# Antibody Fv variants against a DUF4440 domain-containing protein

The target is a DUF4440 domain-containing protein: MTTPQDAIAARRKLTNKLIAAKDAARLRPFFDPRITLIAGDGSLLLGAEDVLAAFAGQFADKGFVAYVRTTEDITLDAEGARAAERGRWVGTWKDAAEQSGTYLATWKKVTGQWVIENELFVTLA

The starting Fv, with VH and VL each numbered sequentially: VH: EVQLVQSGAEVKKPGASVKVSCKASGYTSDDYVYHWVRQAPGQGLEWIGYIDPQEGTTTYRRKFQGRVTMTADTSTSTVYMELSSLRSEDTAVYYCARGSDEPLHFAYWGQGTLVTVSS VL: DVQVTQSPSSLSASVGDRVTITCRSSQSKKEAPYRDYLSWYLHKPGKAPQLLIYEVSNRFSGVPDRFSGSGSGTDFTLTISSLQPEDFATYYCQQLGSRSATFGQGTKVEIK

The predicted pose of the binder on its target:
Amino acid sequence: MTTPQDAIAARRKLTNKLIAAKDAARLRPFFDPRITLIAGDGSLLLGAEDVLAAFAGQFADKGFVAYVRTTEDITLDAEGARAAERGRWVGTWKDAAEQSGTYLATWKKVTGQWVIENELFVTLA
Amino acid sequence: EVQLVQSGAEVKKPGASVKVSCKASGYTSDDYVYHWVRQAPGQGLEWIGYIDPQEGTTTYRRKFQGRVTMTADTSTSTVYMELSSLRSEDTAVYYCARGSDEPLHFAYWGQGTLVTVSS
Amino acid sequence: DVQVTQSPSSLSASVGDRVTITCRSSQSKKEAPYRDYLSWYLHKPGKAPQLLIYEVSNRFSGVPDRFSGSGSGTDFTLTISSLQPEDFATYYCQQLGSRSATFGQGTKVEIK
Repeated sequence: MTTPQDAIAARRKLTNKLIAAKDAARLRPFFDPRITLIAGDGSLLLGAEDVLAAFAGQFADKGFVAYVRTTEDITLDAEGARAAERGRWVGTWKDAAEQSGTYLATWKKVTGQWVIENELFVTLA
Repeated sequence: EVQLVQSGAEVKKPGASVKVSCKASGYTSDDYVYHWVRQAPGQGLEWIGYIDPQEGTTTYRRKFQGRVTMTADTSTSTVYMELSSLRSEDTAVYYCARGSDEPLHFAYWGQGTLVTVSS
Repeated sequence: DVQVTQSPSSLSASVGDRVTITCRSSQSKKEAPYRDYLSWYLHKPGKAPQLLIYEVSNRFSGVPDRFSGSGSGTDFTLTISSLQPEDFATYYCQQLGSRSATFGQGTKVEIK
């Protein structure tokens, strides 16, 4: 038996797996077409195409290993159609210090399936 | 690649029930929502509802509420739709469908199962 | 509830013609964030439906570039730039919501 919170966390874990595999194309179904994303350096990405291009650019860096996002809390709305996620992230490179910080995300349910609507990443280390 | 294989055609009398299966091959089914859609002769496509095998939740179009039950067996990657109190108007081809790695829209469809309701 | 209406219900066309099918998706304010989850399918008798366009304008893998989708808000269009013999079929738009997946009534494209 799986709660909506567990389903969202599982989808977050799948994105970690795809990022580690450097598979930008397979990340697409996790994003709303109009996703808004603020990266850890403050850059604004508008729309799923821009987000995927940013991932593809990151994956082309041979030194890049992975981003791992770890869910800490998920709160649903009353109808179970929207969710707020809070968590921490770590970025790893072969020949550089790790980066890390926090993130906030919003999710919405689309015909039973959870997709990411917005994300805000903050670099703290 | 994912294939959805459905159970065979059924002939039923009014008042009976029918249970159609849809087995997914290849990828794990736990992360995907499965939909059921039907088409009666001379009619358009009609969405019935979905089942989320991971959450264990279902949603049915109001028209079918009370007559349809969807279940899943994650150990066999199979979803089921049962329709009860059959009427002649339920004669249709029933499809299961789900999204792909890219869109949530129905990229993969089963081959269809003809259910005929006649006296 | 989401209401989805296609136009026309049927049309006759010749190979090489440009064909345009429209879809109007009426949604409550609550479902407005789902407007871009609009797709198009092709359906031939005896076969399963085939996804053509998803999220308004994205061609699904393997779909020829003569198929294109456009629109915004509540009004959407499927265009076939030069109709081919294999394109005679019934076309459906579909609007997804939080807990719904509503098909339009279909547009039958017949040979003239």

Every structure and binding outcome here comes from computation, and none has been measured in an experiment.

Variant 1. VL G97, in CDR-L3, hydrogen bonds to target T111 through its backbone. Is VL G97L tolerated without loss of predicted affinity? Result: Yes, and predicted affinity even improves, making this variant the incumbent, the design that later variants build on and are compared with. Leucine keeps the backbone-to-backbone bond with target T111, and VL R99 gains a hydrogen bond to the backbone of target G80. VH L104 loses contact with target V115, and VL E55 loses its salt bridge to target R28. The new side chain adds no packing of its own, so it may help by making the loop less flexible.

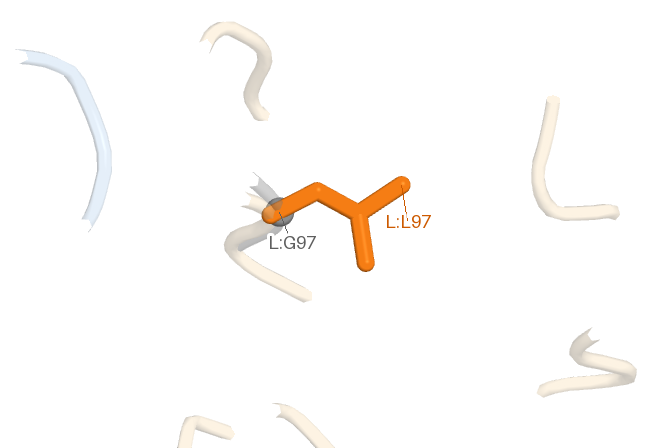
VL G97L has no target residue near enough to draw, and close-ups show the old side chain in gray, the new one in orange and any target residues in blue. Throughout, dashed lines are the polar contacts of just the one model drawn; some don't hold up in repeat predictions, and the text doesn't count them.

Variant 2. VH D31, in CDR-H1, forms a salt bridge with target R11, rests on target L14 and bonds through its backbone to target Q113, while VL L97 pairs with the backbone of target T111. Does VH D31F/VL L97R hurt or help predicted binding? Result: Neither, and the incumbent stays. Phenylalanine lies against target R11 and L14 and makes a backbone hydrogen bond to the former, giving up the salt bridge and the bond to target Q113. Arginine preserves the bond to target T111. New packing may offset the lost polar contacts, though the two replacements cannot be judged separately.

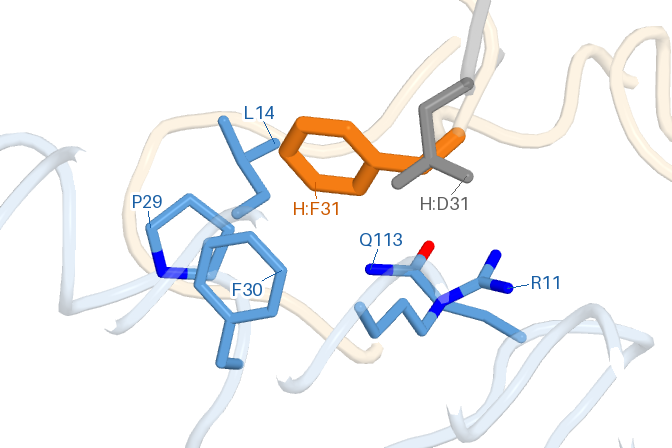
VH D31F is shown with target R11, L14, P29, F30 and Q113.

Variant 3. VH E55, in CDR-H2, sits against target A7 in the incumbent. Does VH E55K give better predicted affinity than the incumbent has? Result: No, predicted affinity is far poorer, and the replacement is dropped. The variant yields no reliable bound structure, so there are no new contacts to read. In the starting design this glutamate forms a salt bridge with target K109, which suggests that a lysine here brings two positive charges together.

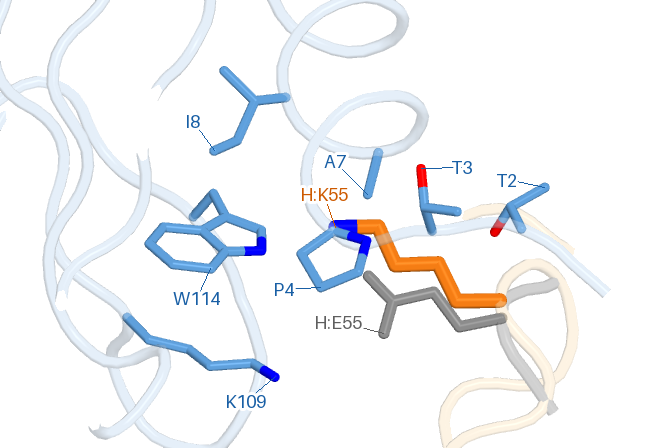
VH E55K is laid onto the incumbent's pose, with target T2, T3, P4, A7, I8, K109 and W114.

Variant 4. VL S98, in CDR-L3, leans on target K109 and makes backbone-to-backbone hydrogen bonds with target T111 and G112. Is VL S98P tolerated without loss of modelled affinity? Result: No, modelled affinity falls, and serine stays. Proline keeps both backbone bonds but contacts target A81 in place of K109, while VL E55 regains its salt bridge to target R28. The cost may come from losing the target K109 contact, or from the constraint that proline's ring puts on the loop.

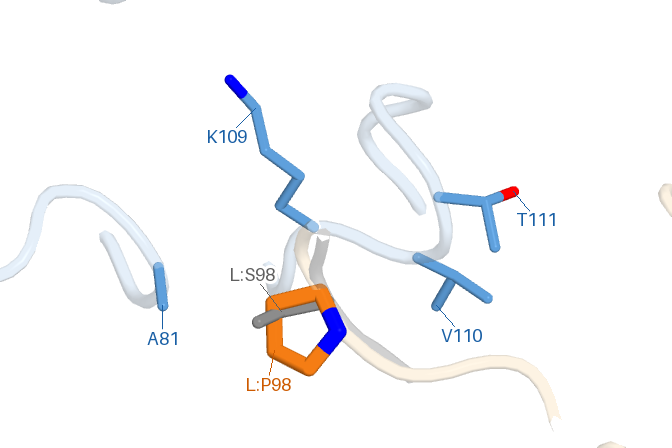
VL S98P is shown with target A81, K109, V110 and T111.

Variant 5. The same serine, with its contact to target K109 and its two backbone bonds, now becomes glycine. Is VL S98G predicted to hurt or help binding? Result: It hurts predicted binding badly and is not kept. The bonds to target T111 and G112 survive, but the contact with target K109 goes, and VL Y34 comes away from target K108. Those backbone bonds alone appear insufficient: a side chain probably both fills space and steadies the loop.

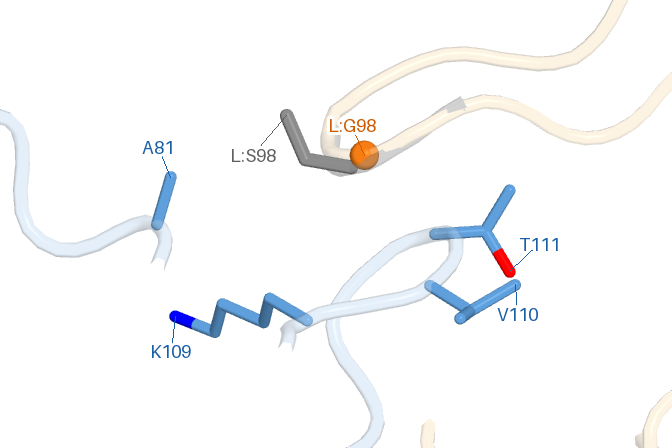
VL S98G is shown with target A81, K109, V110 and T111.

Variant 6. Leucine is next in place of VL S98, beside target K109, T111 and G112. Does VL S98L give better computed affinity than the incumbent? Result: No, computed affinity is about equal, so serine remains. Leucine touches both target A81 and K109 and keeps the backbone bond to target T111, though not the one to G112. A few contacts elsewhere also lapse, including VL R99's bond to target G80. Serine and leucine both reach target K109, whereas proline and glycine do not, which may explain their ranking.

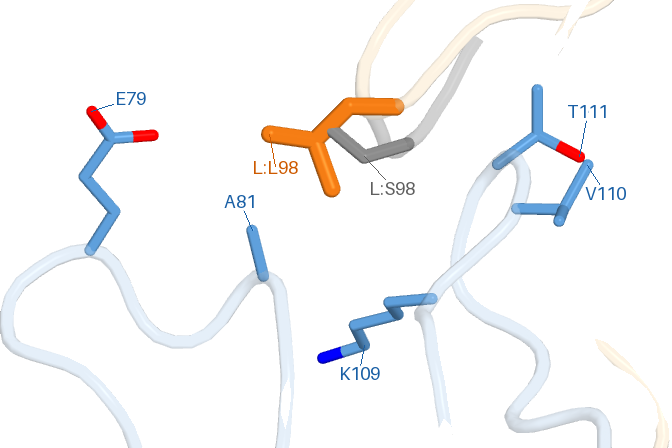
VL S98L is shown with target E79, A81, K109, V110 and T111.

Variant 7. VH D52, in CDR-H2, only grazes target G112, and VL R35, in CDR-L1, has no consistent contact with the target. Is VH D52S/VL R35D tolerated without loss of predicted affinity? Result: Yes, predicted affinity actually rises, and both replacements join the incumbent. Serine still only grazes target G112, and aspartate finds no regular partner. Elsewhere, VH E55 meets target P4, VL R99 meets target K109 and VL E55 recovers its salt bridge to target R28, while VH H35 loses touch with target T111. Contacts at the replaced positions do not explain the gain, and neither replacement can be credited alone.

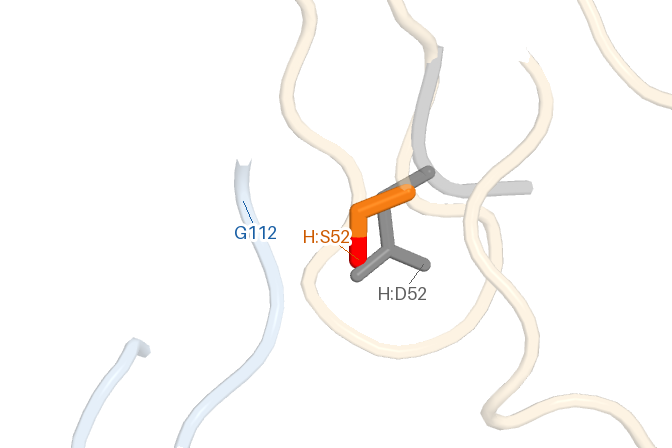
VH D52S is shown with target G112.

Variant 8. VH L104, in CDR-H3, nestles against target V110 and Q113. Does VH L104I hurt or help modelled binding? Result: It helps modelled binding and is carried forward. Isoleucine keeps target V110 and trades Q113 for P29. VH Q54 now reaches target A7, and the framework residue VL Y54 reaches target R28, although VH E55 loses a hydrogen bond to target W114 and VL E55 loses its salt bridge. Leucine and isoleucine are the same size, so the likely advantage is shape: branching nearer the backbone may fit this nonpolar patch better.

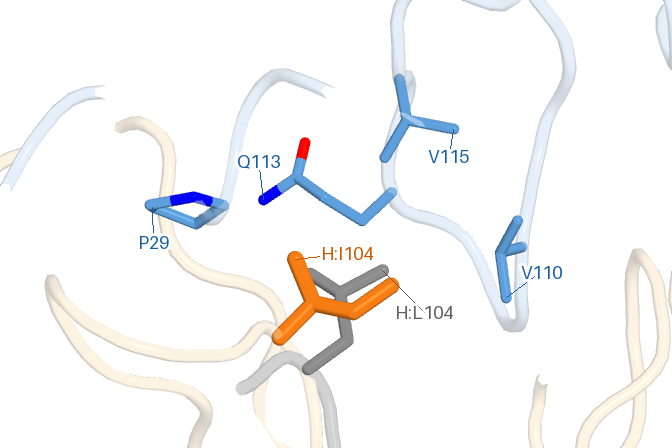
VH L104I is shown with target P29, V110, Q113 and V115.

Variant 9. VH E55 now contacts target P4 and A7, forms a salt bridge with target K109 and bonds through its backbone to target T2. Does VH E55W improve on the incumbent's predicted affinity? Result: No, predicted affinity is much poorer, and glutamate stays. Tryptophan spreads across target T2, D6, A7 and A10, but the salt bridge disappears and the Fv shifts on the target. VH Q54 loses target T2 and A7, and VH V33 loses target G112. Taken with the lysine result, this suggests that the negative charge matters here, with tryptophan's bulk perhaps adding to the damage.

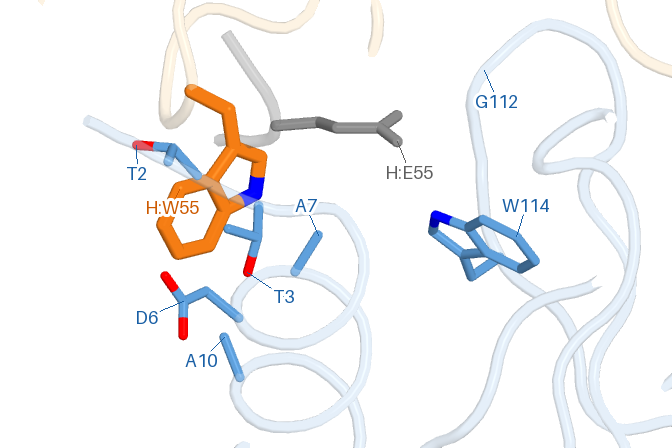
VH E55W is shown with target T2, T3, D6, A7, A10, G112 and W114.

Variant 10. VH D101, in CDR-H3, lies against target R26 and forms a salt bridge with it. VL Y34, in CDR-L1, covers target K108 and V110 and hydrogen bonds to the backbone of target K109. Is VH D101R/VL Y34W tolerated without loss of computed affinity? Result: No, computed affinity drops, and neither replacement is kept. Tryptophan retains the tyrosine's contacts and adds target A81 and R82, while arginine puts a positive charge beside target R26. VH I104 also loses contact with target P29. Turning an attraction into a repulsion is a plausible cause, but the tryptophan could contribute too.

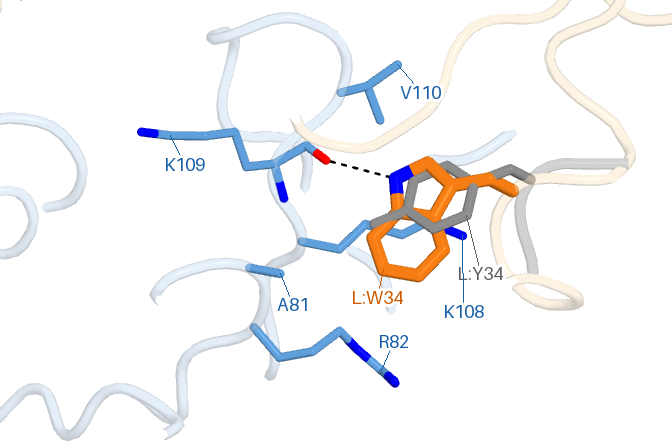
VL Y34W is shown with target A81, R82, K108, K109 and V110.

Variant 11. VH I104 touches both target P29 and V110. Is VH I104T expected to hurt or help binding? Result: It hurts predicted binding, so isoleucine remains. Threonine holds on to target V110 alone, and neighbouring VH P103 takes up the contact with target P29. VH D101 and VL Y54 lose their packing against target R26 and R28, respectively. Threonine branches as isoleucine does but is smaller and polar, so the position seems to need hydrophobic bulk as well as shape.

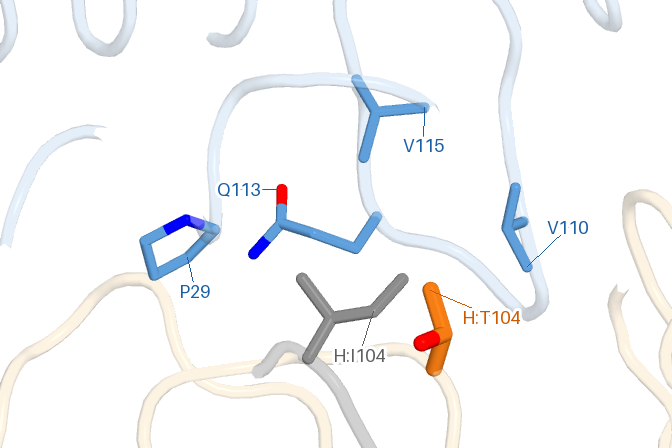
VH I104T is shown with target P29, V110, Q113 and V115.

Variant 12. In the incumbent, VH P103 of CDR-H3 just brushes target P29. Does VH P103T give better modelled affinity than the incumbent has? Result: Yes, modelled affinity is better, and this variant takes over. Threonine makes equally faint contact with target P29. The changes appear in CDR-L3, where VL S98 gains a hydrogen bond to the backbone of target K109 and VL R99 stops packing against that residue. Removing proline may let CDR-H3 settle differently, but the local contacts offer no explanation.

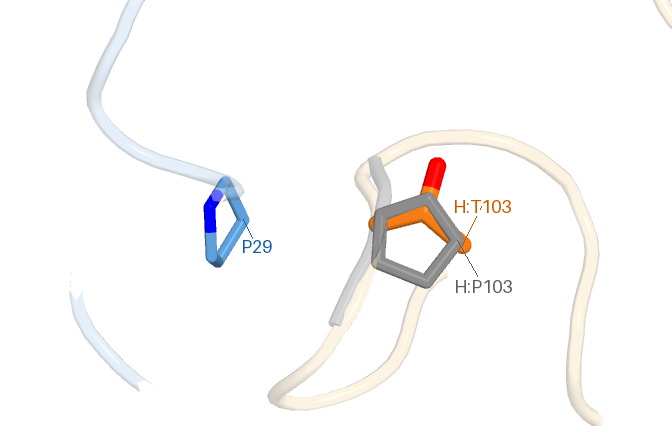
VH P103T is shown with target P29.

Variant 13. VL Y37, in CDR-L1, hydrogen bonds to target D32 and fits among target D32, P33, K108 and V110. Is VL Y37F tolerated without loss of predicted affinity? Result: Yes, with predicted affinity about unchanged, so the incumbent keeps its tyrosine. Phenylalanine loses the hydrogen bond but preserves the packing. Elsewhere, VH W47 reaches target T111 and VL D36 reaches target P33, while VL S98 loses its bond to target K109. The ring appears to matter more than the hydroxyl.

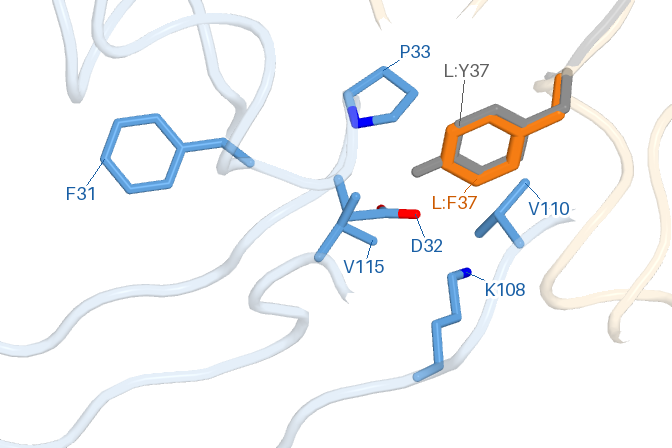
VL Y37F is shown with target F31, D32, P33, K108, V110 and V115.

Variant 14. VH Q54, in CDR-H2, rests on target A7 and A10 and bonds through its backbone to target T2. VL Y34 still contacts target K108, V110 and the backbone of K109. Does VH Q54L/VL Y34L hurt or help computed binding? Result: Neither, and the incumbent stands. VH L54 reproduces the glutamine's contacts, as might be expected when the partners are alanines and the hydrogen bond uses the backbone. VL L34 keeps only target K108, VL Y37 loses that same residue, and VL K30 gains a salt bridge to target E79. Gains and losses may cancel, though neither replacement is tested alone.

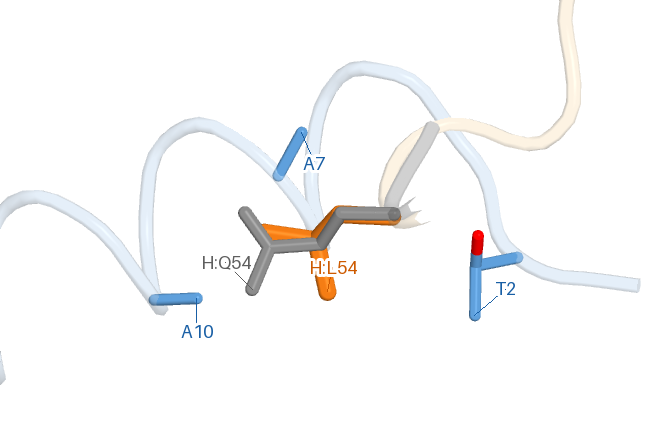
VH Q54L is shown with target T2, A7 and A10.

The best design overall is variant 12, which carries VH D52S/P103T/L104I and VL R35D/G97L. Its interface is modelled with confidence, and its predicted binding is far better than the starting design's.

Its sequence: VH: EVQLVQSGAEVKKPGASVKVSCKASGYTSDDYVYHWVRQAPGQGLEWIGYISPQEGTTTYRRKFQGRVTMTADTSTSTVYMELSSLRSEDTAVYYCARGSDETIHFAYWGQGTLVTVSS VL: DVQVTQSPSSLSASVGDRVTITCRSSQSKKEAPYDDYLSWYLHKPGKAPQLLIYEVSNRFSGVPDRFSGSGSGTDFTLTISSLQPEDFATYYCQQLLSRSATFGQGTKVEIK

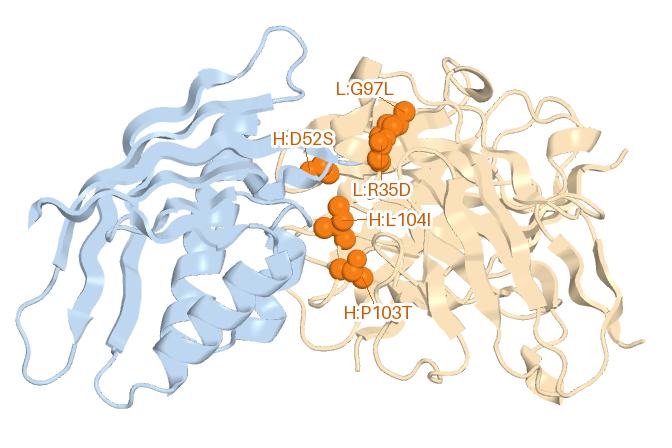
The whole final complex has the target in pale blue, the binder in pale orange and the side chains that differ from the start as orange spheres.

What does this target want from a binder? The predictions favor a grip centred on target K108 through Q113. CDR-L3 holds target T111 and G112 through backbone hydrogen bonds and does best without glycine at VL 97 or 98: leucine suits the first, and serine or leucine, but not proline, the second. An aromatic ring at VL 37 works with or without a hydroxyl. At VH 104, against target P29 and V110, hydrophobic isoleucine outranks both leucine and threonine.

Around that centre, the predictions favor acidic side chains facing the target's basic ones. The clearest case is VH E55 opposite target K109, where a positive charge or a bulky ring is best avoided. VH D101 opposite target R26 also looks worth keeping, although that evidence comes from a paired replacement. At the margins, the predictions prefer threonine to proline at VH 103, and VH S52 together with VL D35, so positions with little direct contact deserve attention too.